A surface that mixes exposed aromatic rings, serine hydroxyls and long, positively charged side chains asks several things of a binder at once: cover the rings, satisfy the hydroxyls and accommodate the charges. That was the problem posed by this site on the molybdate transport system regulatory protein from Halomonas. All structures and effects on binding described here came from computation, not experiment.

Target sequence: MTRTRHDRPTFQLRLVADRDVVLGPGKADLLAAIAREGSISAASRSLNMSYKKAWQLIETMNRHLPGEVIATSTGGSRRGGAHLTPLGEELLARYRTLQRRLDPEACDDARALLELITASGDD

Starting binder: GEIIVDLGGEGFKDIYKFLKKEAIKLAKKYDKGFDEKNTKKSKELKENFDFFVKMMRKIYKVISLKALLKELEDMVKAFLASDDNWD

The predicted pose of the binder on its target:
């Protein structure tokens, strides 16, 4: 009897509007990386994410929000820089809170559902 | 002094040409097998470069040349490290 190795089943939280995924794990990771790195290029590099993808993710978020999620450093700075706007910070913080509430370590229903998926036995 | 680049100004066409040449030079520096002539990878770099330019122009009015080149270098490195399955 041969066992197959499987990736761990998991949940993905997506906020959708119209035909877009407005916020999901990739977009949250991008916002967090920009906050951490202070630069969109450095954030993209840290995630192995191209600028084409980063631009598309930011534009999708902005299209569905009352403002921009990213701002540049002050107009007096001669160095490039980026950070989250107050809107972007709130978006990320609330998304991460919901994501944690759905974590199977914190949510019995999530754990039970994932266990149903693996209950067939891969022995 | 420090050279300041106006990404929203009328001189942008020359800035674009300069940055494009620099992006290719960086790609060759970090990927010895990079071929700029009509390959799938060179076309993908060009697409990513154009999105990079759009984003830099959208969120920056002015930026120092040093910072702009650093941003460009990080973009090229991210491109070379990314896989094709990002759509």
């Amino acid at each position: 009897m041969t066992r197959t190795r499987h990736d761990r089943p998991t949940f993905q939280l997506r906020l959708v509007a119209d035909r877009d995924v407005v916020l999901g794990p990739g977009k949250a990771d991008l916002l967090a990386a920009i906050a951490r790195e202070g630069s969109i290029s450095a954030a993209s590099r840290s995630l192995n994410m191209s600028y084409k993808k980063a631009w598309q993710l930011i534009e999708t978020m902005n299209r569905h929000l009352p403002g921009e999620v990213i701002a540049t450093s002050t107009g007096g700075s001669r160095r490039g820089g980026a950070h989250l706007t107050p809107l972007g910070e709130e978006l990320l913080a609330r998304y991460r809170t919901l994501q944690r509430r759905l974590d199977p370590e914190a949510c019995d229903d999530a754990r039970a559902l994932l266990e149903l998926i693996t209950a067939s036995g891969d022995d | 002094g420090e050279i300041i680049v106006d990404l929203g100004g009328e001189g942008f066409k020359d800035i674009y040409k300069f940055l494009k040449k620099e992006a290719i030079k960086l790609a060759k520096k970090y990927d010895k097998g990079f071929d700029e002539k009509n390959t799938k990878k060179s076309k993908e770099l060009k697409e990513n470069f154009d999105f990079f330019v759009k984003m830099m122009r959208k969120i920056y009015k002015v930026i120092s040349l040093k910072a702009l080149l650093k941003e460009l270098e990080d973009m090229v490195k991210a491109f070379l490290a990314s896989d094709d399955n990002w759509d």

The 87-residue minibinder began with its second helix against target Y51, K52 and W55, and its third against target S41, A42, S44 and R45. Each design was made from, and compared with, the best one so far, called the working design.

The first design carried M55D and W86F, and the predicted verdict was an improved binder. In the second helix, M55 had lain against target I40, Y51, A54, W55 and I58. Aspartate kept only Y51 and W55 but hydrogen-bonded to both, as their ring OH and NH groups allow. In the tail, W86 had touched target K53, whereas the smaller phenylalanine also reached N48 and M49. Either mutation could have supplied the gain, and both entered the working design.

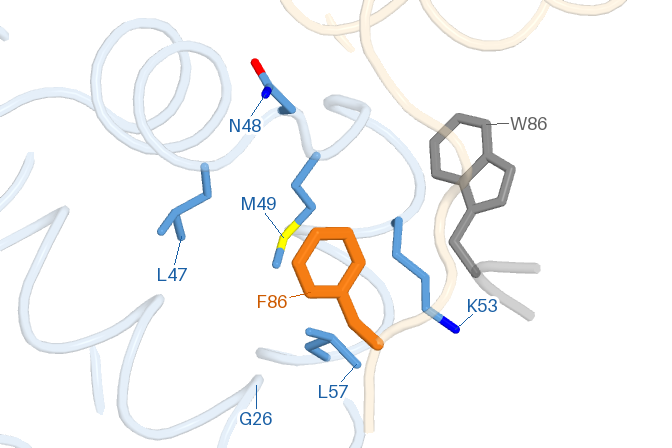
W86F near target N48, M49 and K53, with the old binder laid onto the new pose and the old side chain gray, the new one orange and target residues blue. In every panel, a dashed line is a polar contact in that particular model; the text goes by what most predictions agree on, which may be fewer bonds.

The F52Y and D84Q variant was dropped, as it was predicted to bind far worse. Binder F52 had rested against target Y51, while D84 in the tail had hydrogen-bonded to target S50. An added hydroxyl might have crowded the ring contact, or the longer, neutral glutamine might have missed the serine. No reliable pose emerged to distinguish these possibilities.

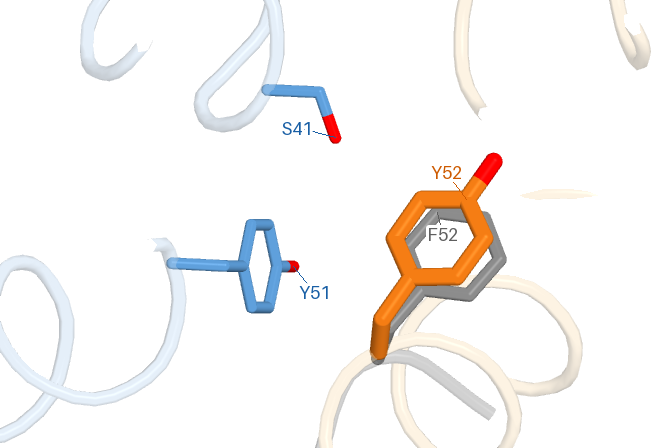
F52Y with target S41 and Y51.

Introducing N48D and I59G left predicted binding about the same, and neither was kept. In the second helix, binder D48 preserved the asparagine's hydrogen bonds to the backbone of target Y51 and K52, though not the one to S50. A carboxylate is a natural partner for backbone NH groups. Glycine at 59 gave up close contact with target T72, apparently at little cost.

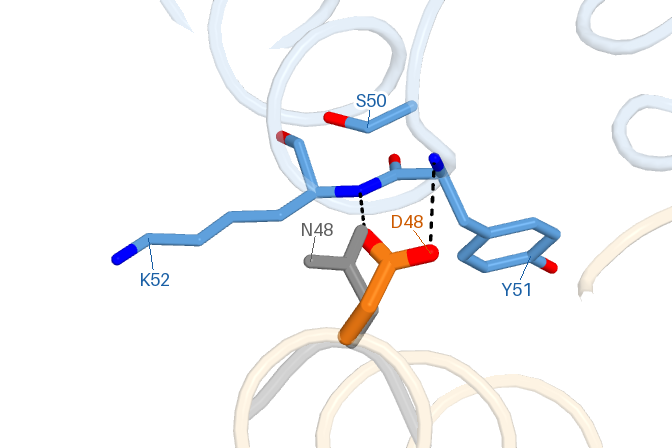
N48D beside target S50, Y51 and K52.

For D55L with K58H, the computed verdict was a severely impaired binder. Leucine could not reproduce the hydrogen bonds from binder D55 to target Y51 and W55, and K58, further along the helix, had only grazed target T74. The variant could not be placed with confidence, so the cause remained open.

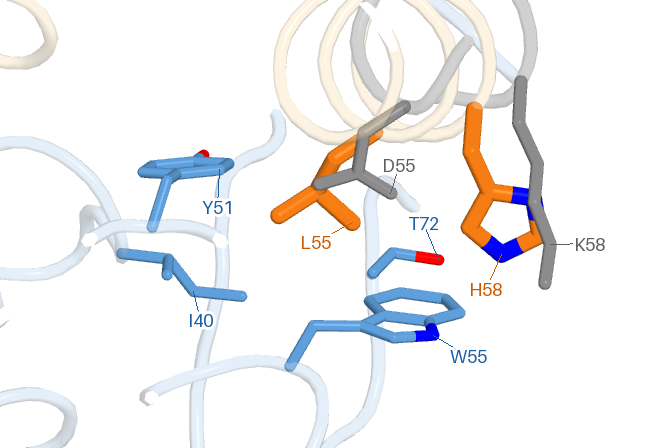
D55L and K58H with target I40, Y51, W55 and T72.

The F51Y and D87Q variant brought no predicted gain or loss and was set aside. Binder F51 had lain against target K52, and tyrosine extended that contact to target Y51 and W55. At the end of the chain, glutamine lost the salt bridge between D87 and target R14. Either both changes mattered little or they offset each other.

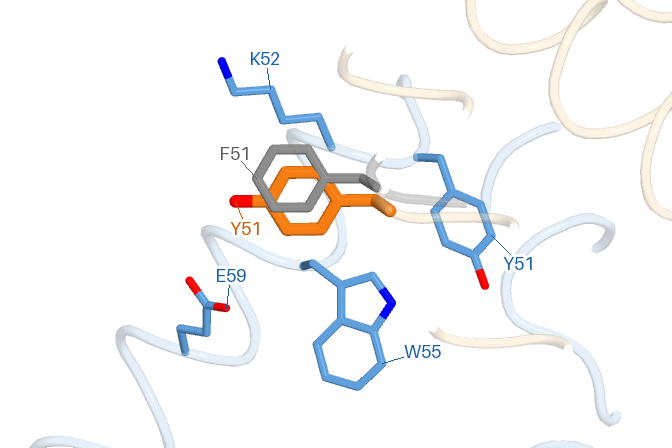
F51Y among target Y51, K52, W55 and E59.

Combining I59G with D83N also left modelled binding essentially intact, and the working design stayed as it was. Glycine again gave up the close fit against target T72, while tail residue 83 only brushed target N48 in either form. This second result suggested that the isoleucine contributed little.

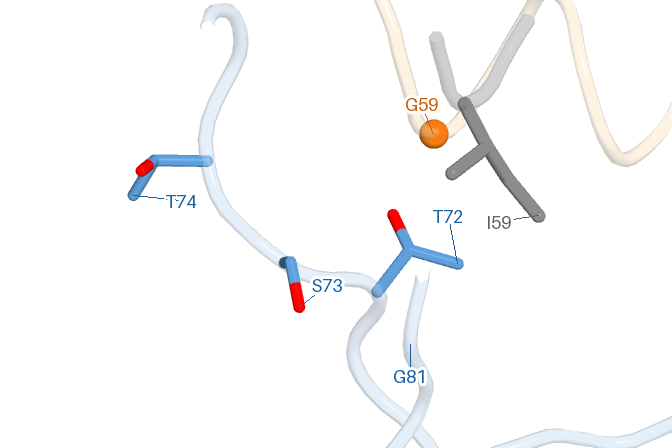
I59G near target T72, S73, T74 and G81.

I59T with E71N was rated a much poorer binder in the prediction. Threonine retained the contact with target T72. In the third helix, binder E71 had hydrogen-bonded to target S39 and S41, but the shorter, neutral asparagine reached only S41, and binder D74 lost touch with target A42. Since position 59 had tolerated even glycine, E71N was the likelier cause.

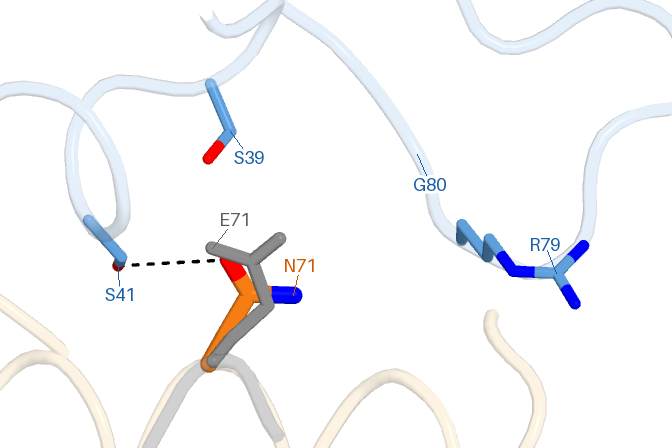
E71N with target S39, S41, R79 and G80.

The F51Y and A78Q variant was discarded, with far weaker predicted binding. Binder A78, in the third helix, had sat against target S44 and R45. Glutamine added hydrogen bonds to target N48 and the M49 backbone, but binder D55 lost its bond to target W55, and binder E71 its bond to S39. The new tyrosine touched target K52 and W55 and had been tolerated earlier, so the extra bulk at 78 probably disturbed the fit elsewhere.

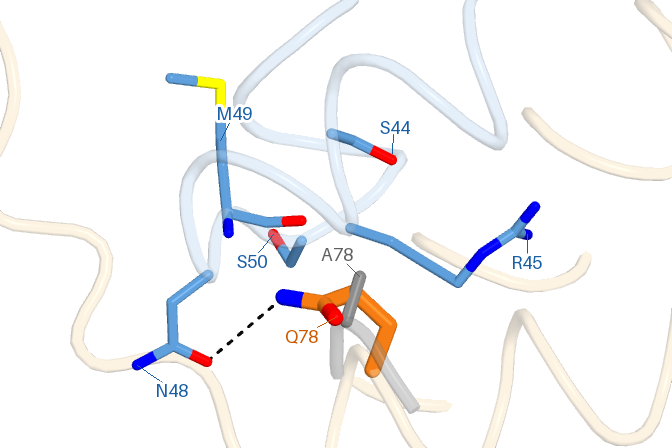
A78Q near target S44, R45, N48 and M49.

Introducing D55H and F86I made no real difference to computed binding, and neither was adopted. Histidine lay against target Y51 and W55 without the aspartate's hydrogen bonds. Isoleucine lost the tail's hold on target N48, M49 and K53. The pose shifted and binder F51 gained contact with target W55, which may have compensated. The hydrogen bonds at 55 did not appear indispensable.

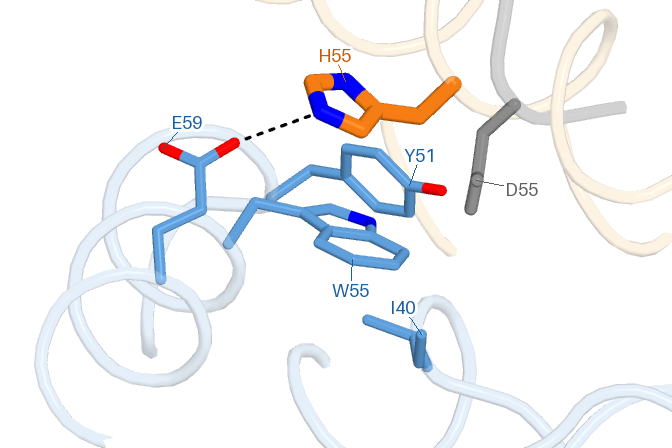
D55H with target I40, Y51, W55 and E59.

For K70E with E71D, the predicted verdict was an impaired binder. Glutamate at 70 removed a positive charge from the vicinity of target R45 and touched target R79, with which D71 formed a salt bridge. However, the shorter aspartate lost the hydrogen bonds to target S39 and S41. Better charge matching apparently did not make up for them.

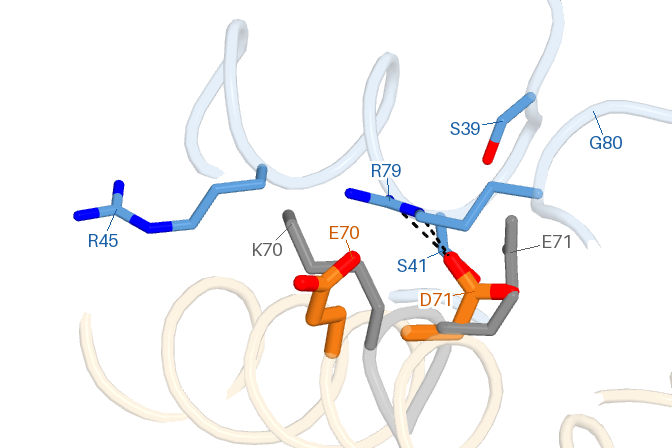
K70E and E71D near target S39, S41, R45 and R79.

The E71F and F86N variant was rejected as a far weaker binder in the model, and it had no dependable pose. A phenyl ring at 71 could not hydrogen-bond to target S39 and S41, and asparagine at 86 removed the ring that had met target N48, M49 and K53. The earlier tolerance of F86I pointed suspicion toward E71F.

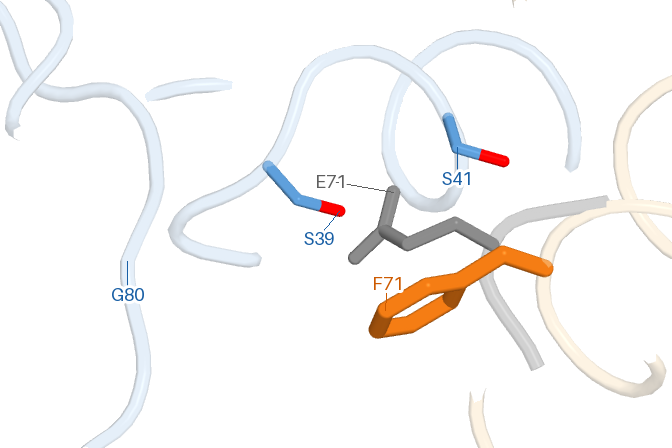
E71F with target S39, S41 and G80.

Introducing E47K and D83Q sharply lowered predicted binding. In the second helix, binder E47 had formed a salt bridge with target K52, which lysine replaced with a glancing approach between like charges. Q83 made no lasting contact, and binder F86 lost target M49. The charge reversal was the more plausible cause, although it was not tested alone.

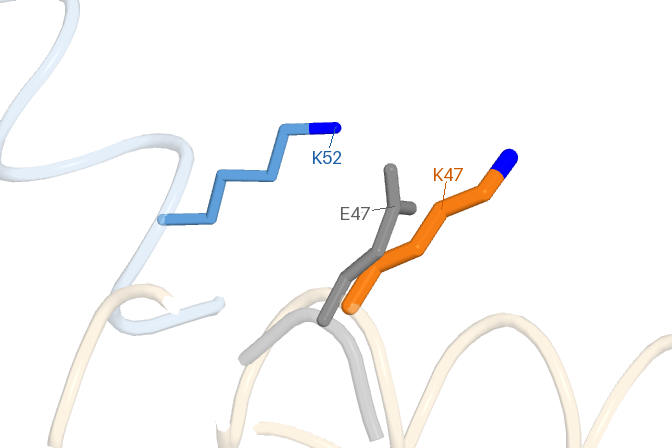
E47K beside target K52.

F52N with N85W was computed to be a greatly impaired binder, with no trustworthy pose. Asparagine removed the binder ring that had met target Y51, while tryptophan put a large group at a tail position that had only skimmed target R3. Lost aromatic contact or added bulk could each have been responsible.

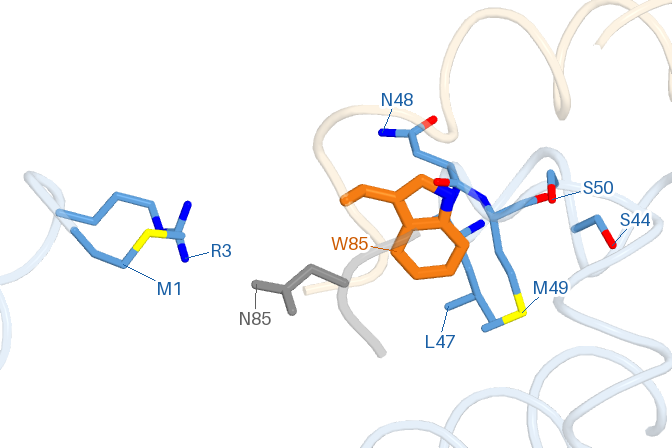
N85W near target R3, N48 and M49, with the variant laid onto the earlier design's pose.

The Y60Q and A78W variant was dropped for much weaker predicted binding. Binder Y60, in the loop after the second helix, had lain against target G80 and hydrogen-bonded to its backbone. Tryptophan at 78 needed far more room against target S44 and R45 than alanine had. Crowding would agree with the A78Q result, but the pose was too uncertain to confirm it or to clear Y60Q.

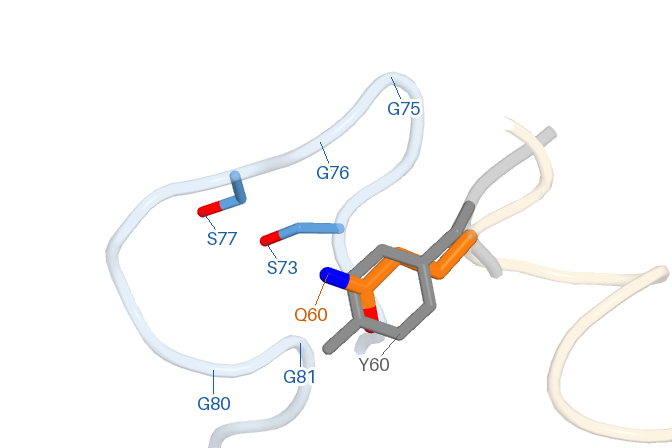
Y60Q near target G75, G76, G80 and G81, with the variant laid onto the earlier design's pose.

Introducing V62N and K77L raised predicted binding, and both were carried into the working design. In the third helix, binder K77 had lain against target R45, putting positive charges close together. Leucine kept the contact without the repulsion, which plausibly helped. Position 62, in a binder strand, only grazed the target loop around G76 before and after, though its contribution could not be separated.

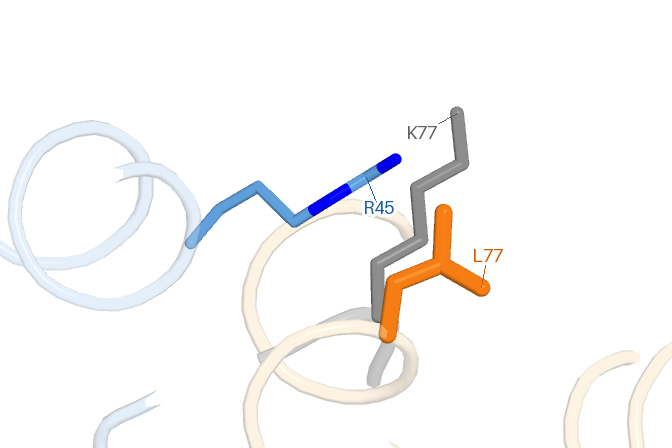
K77L against target R45.

For N48L with D87K, the modelled verdict was a heavily impaired binder that lacked a convincing pose. Binder N48 had hydrogen-bonded to the backbone of target Y51 and K52, which a leucine side chain cannot do. D87 had no stable contact in this working design, but lysine there added positive charge to a binder facing a basic site. Either could have hurt.

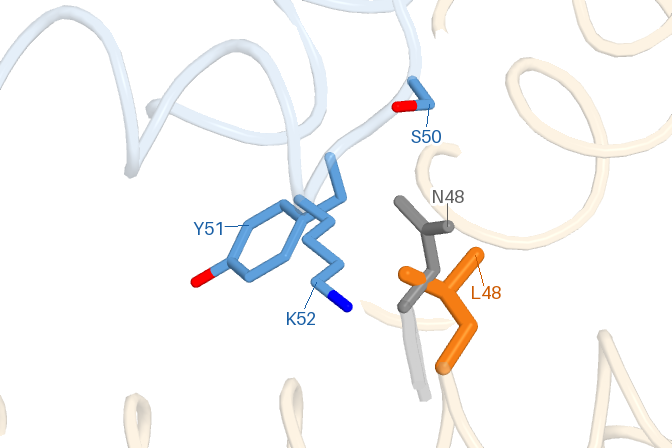
N48L with target S50, Y51 and K52.

The E2S and E71K variant was predicted to bind worse and was left behind. Near the binder's N-terminus, serine gave up a salt bridge to target R78. In this working design, binder E71 both bonded to target S39 and S41 and paired with R79, and lysine lost all of that. Binder D74 and A78 also lost contact with target A42 and R45, respectively. Both mutations removed an acid from beside an arginine, so the cost may have been shared.

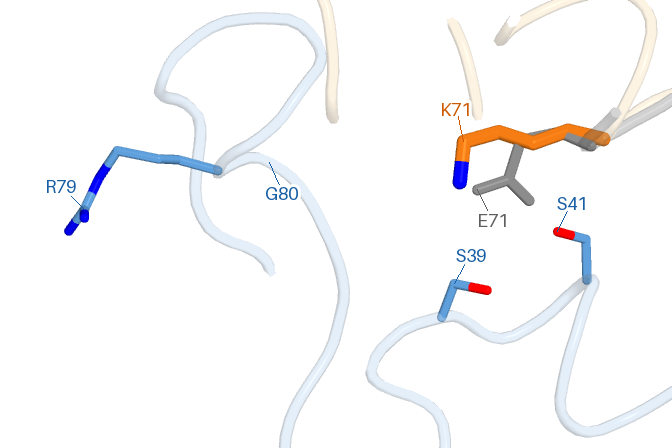
E71K near target S39, S41, R79 and G80.

Introducing F52I and E71Q greatly reduced computed binding. Isoleucine still touched target Y51, though without an aromatic face. Glutamine, despite matching glutamate in length, lost the hydrogen bonds to target S39 and S41 and the salt bridge to R79. This suggested that position 71 needed charge as well as reach, although F52I may have contributed too.

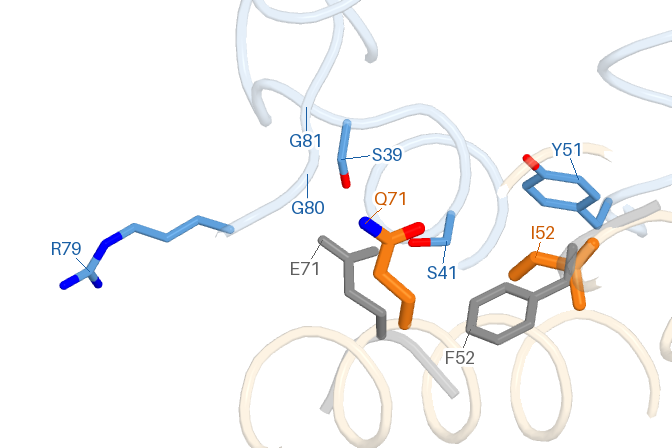
F52I and E71Q with target S39, S41, Y51 and R79.

For D55K with M75F, the predicted verdict was an improved binder, and both were kept. Lysine lay against target Y51 and W55 without hydrogen bonds, in a setting where its aliphatic stem and charged tip could both suit aromatic rings. In the third helix, phenylalanine took over the methionine's contact with target Y51, offering a broader, more rigid surface. The gain could not be assigned to either alone, and it came even though binder N48 lost its hydrogen bonds to the target backbone.

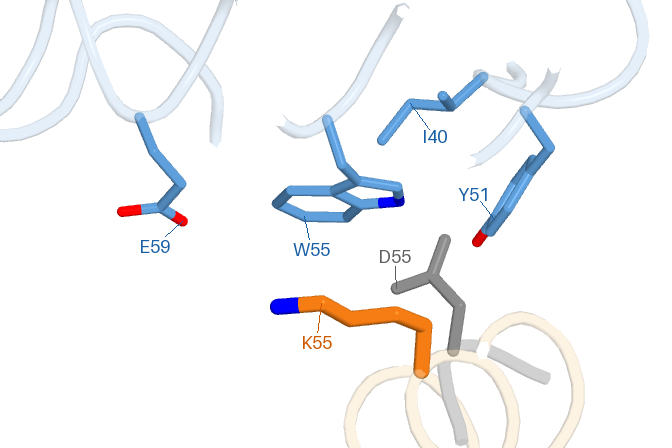
D55K with target I40, Y51, W55 and E59.

That design was the best overall. It differed from the start by M55K, V62N, M75F, K77L and W86F, had a confidently modelled interface, and was predicted to bind far better than the starting binder.

Final binder: GEIIVDLGGEGFKDIYKFLKKEAIKLAKKYDKGFDEKNTKKSKELKENFDFFVKKMRKIYKNISLKALLKELEDFVLAFLASDDNFD

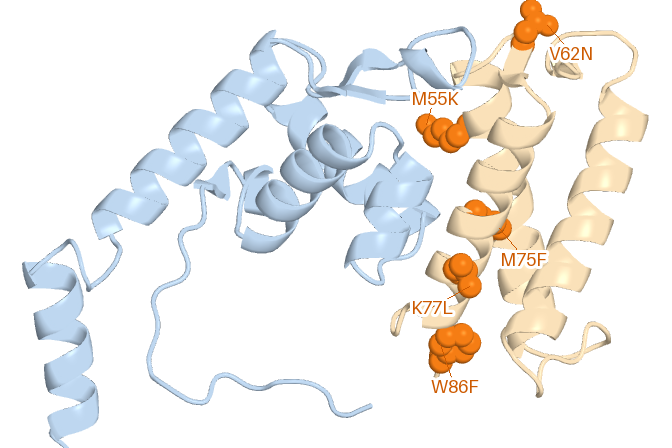
The final complex, with the target pale blue, the binder pale orange and side chains that differ from the start as orange spheres.

The predictions favored a binder that surrounded target Y51 with aromatic rings, at binder positions 51, 52 and 75, and laid K55 across target Y51 and W55. Position 51 accepted phenylalanine or tyrosine, whereas every design that replaced F52 fared much worse. Position 55 accommodated aspartate, histidine and lysine, while leucine appeared only in a poorly scoring pair. The clearest polar preference was glutamate at binder 71, bonding to target S39 and S41, since every replacement lost the S39 bond and came with weaker predicted binding. Around target R45, the favored arrangement was acidic D74, uncharged L77 and small A78. Binder Y60 and D84 held the edges at target G81 and S50, while position 59 was forgiving.

The changes to avoid, as far as paired mutations could show, were replacing F52 or E71, adding bulk at 78, and placing positive charge opposite target K52 or R45. Extra contacts did not improve predicted binding when they came at the expense of the hydrogen bonds to target S39 and S41.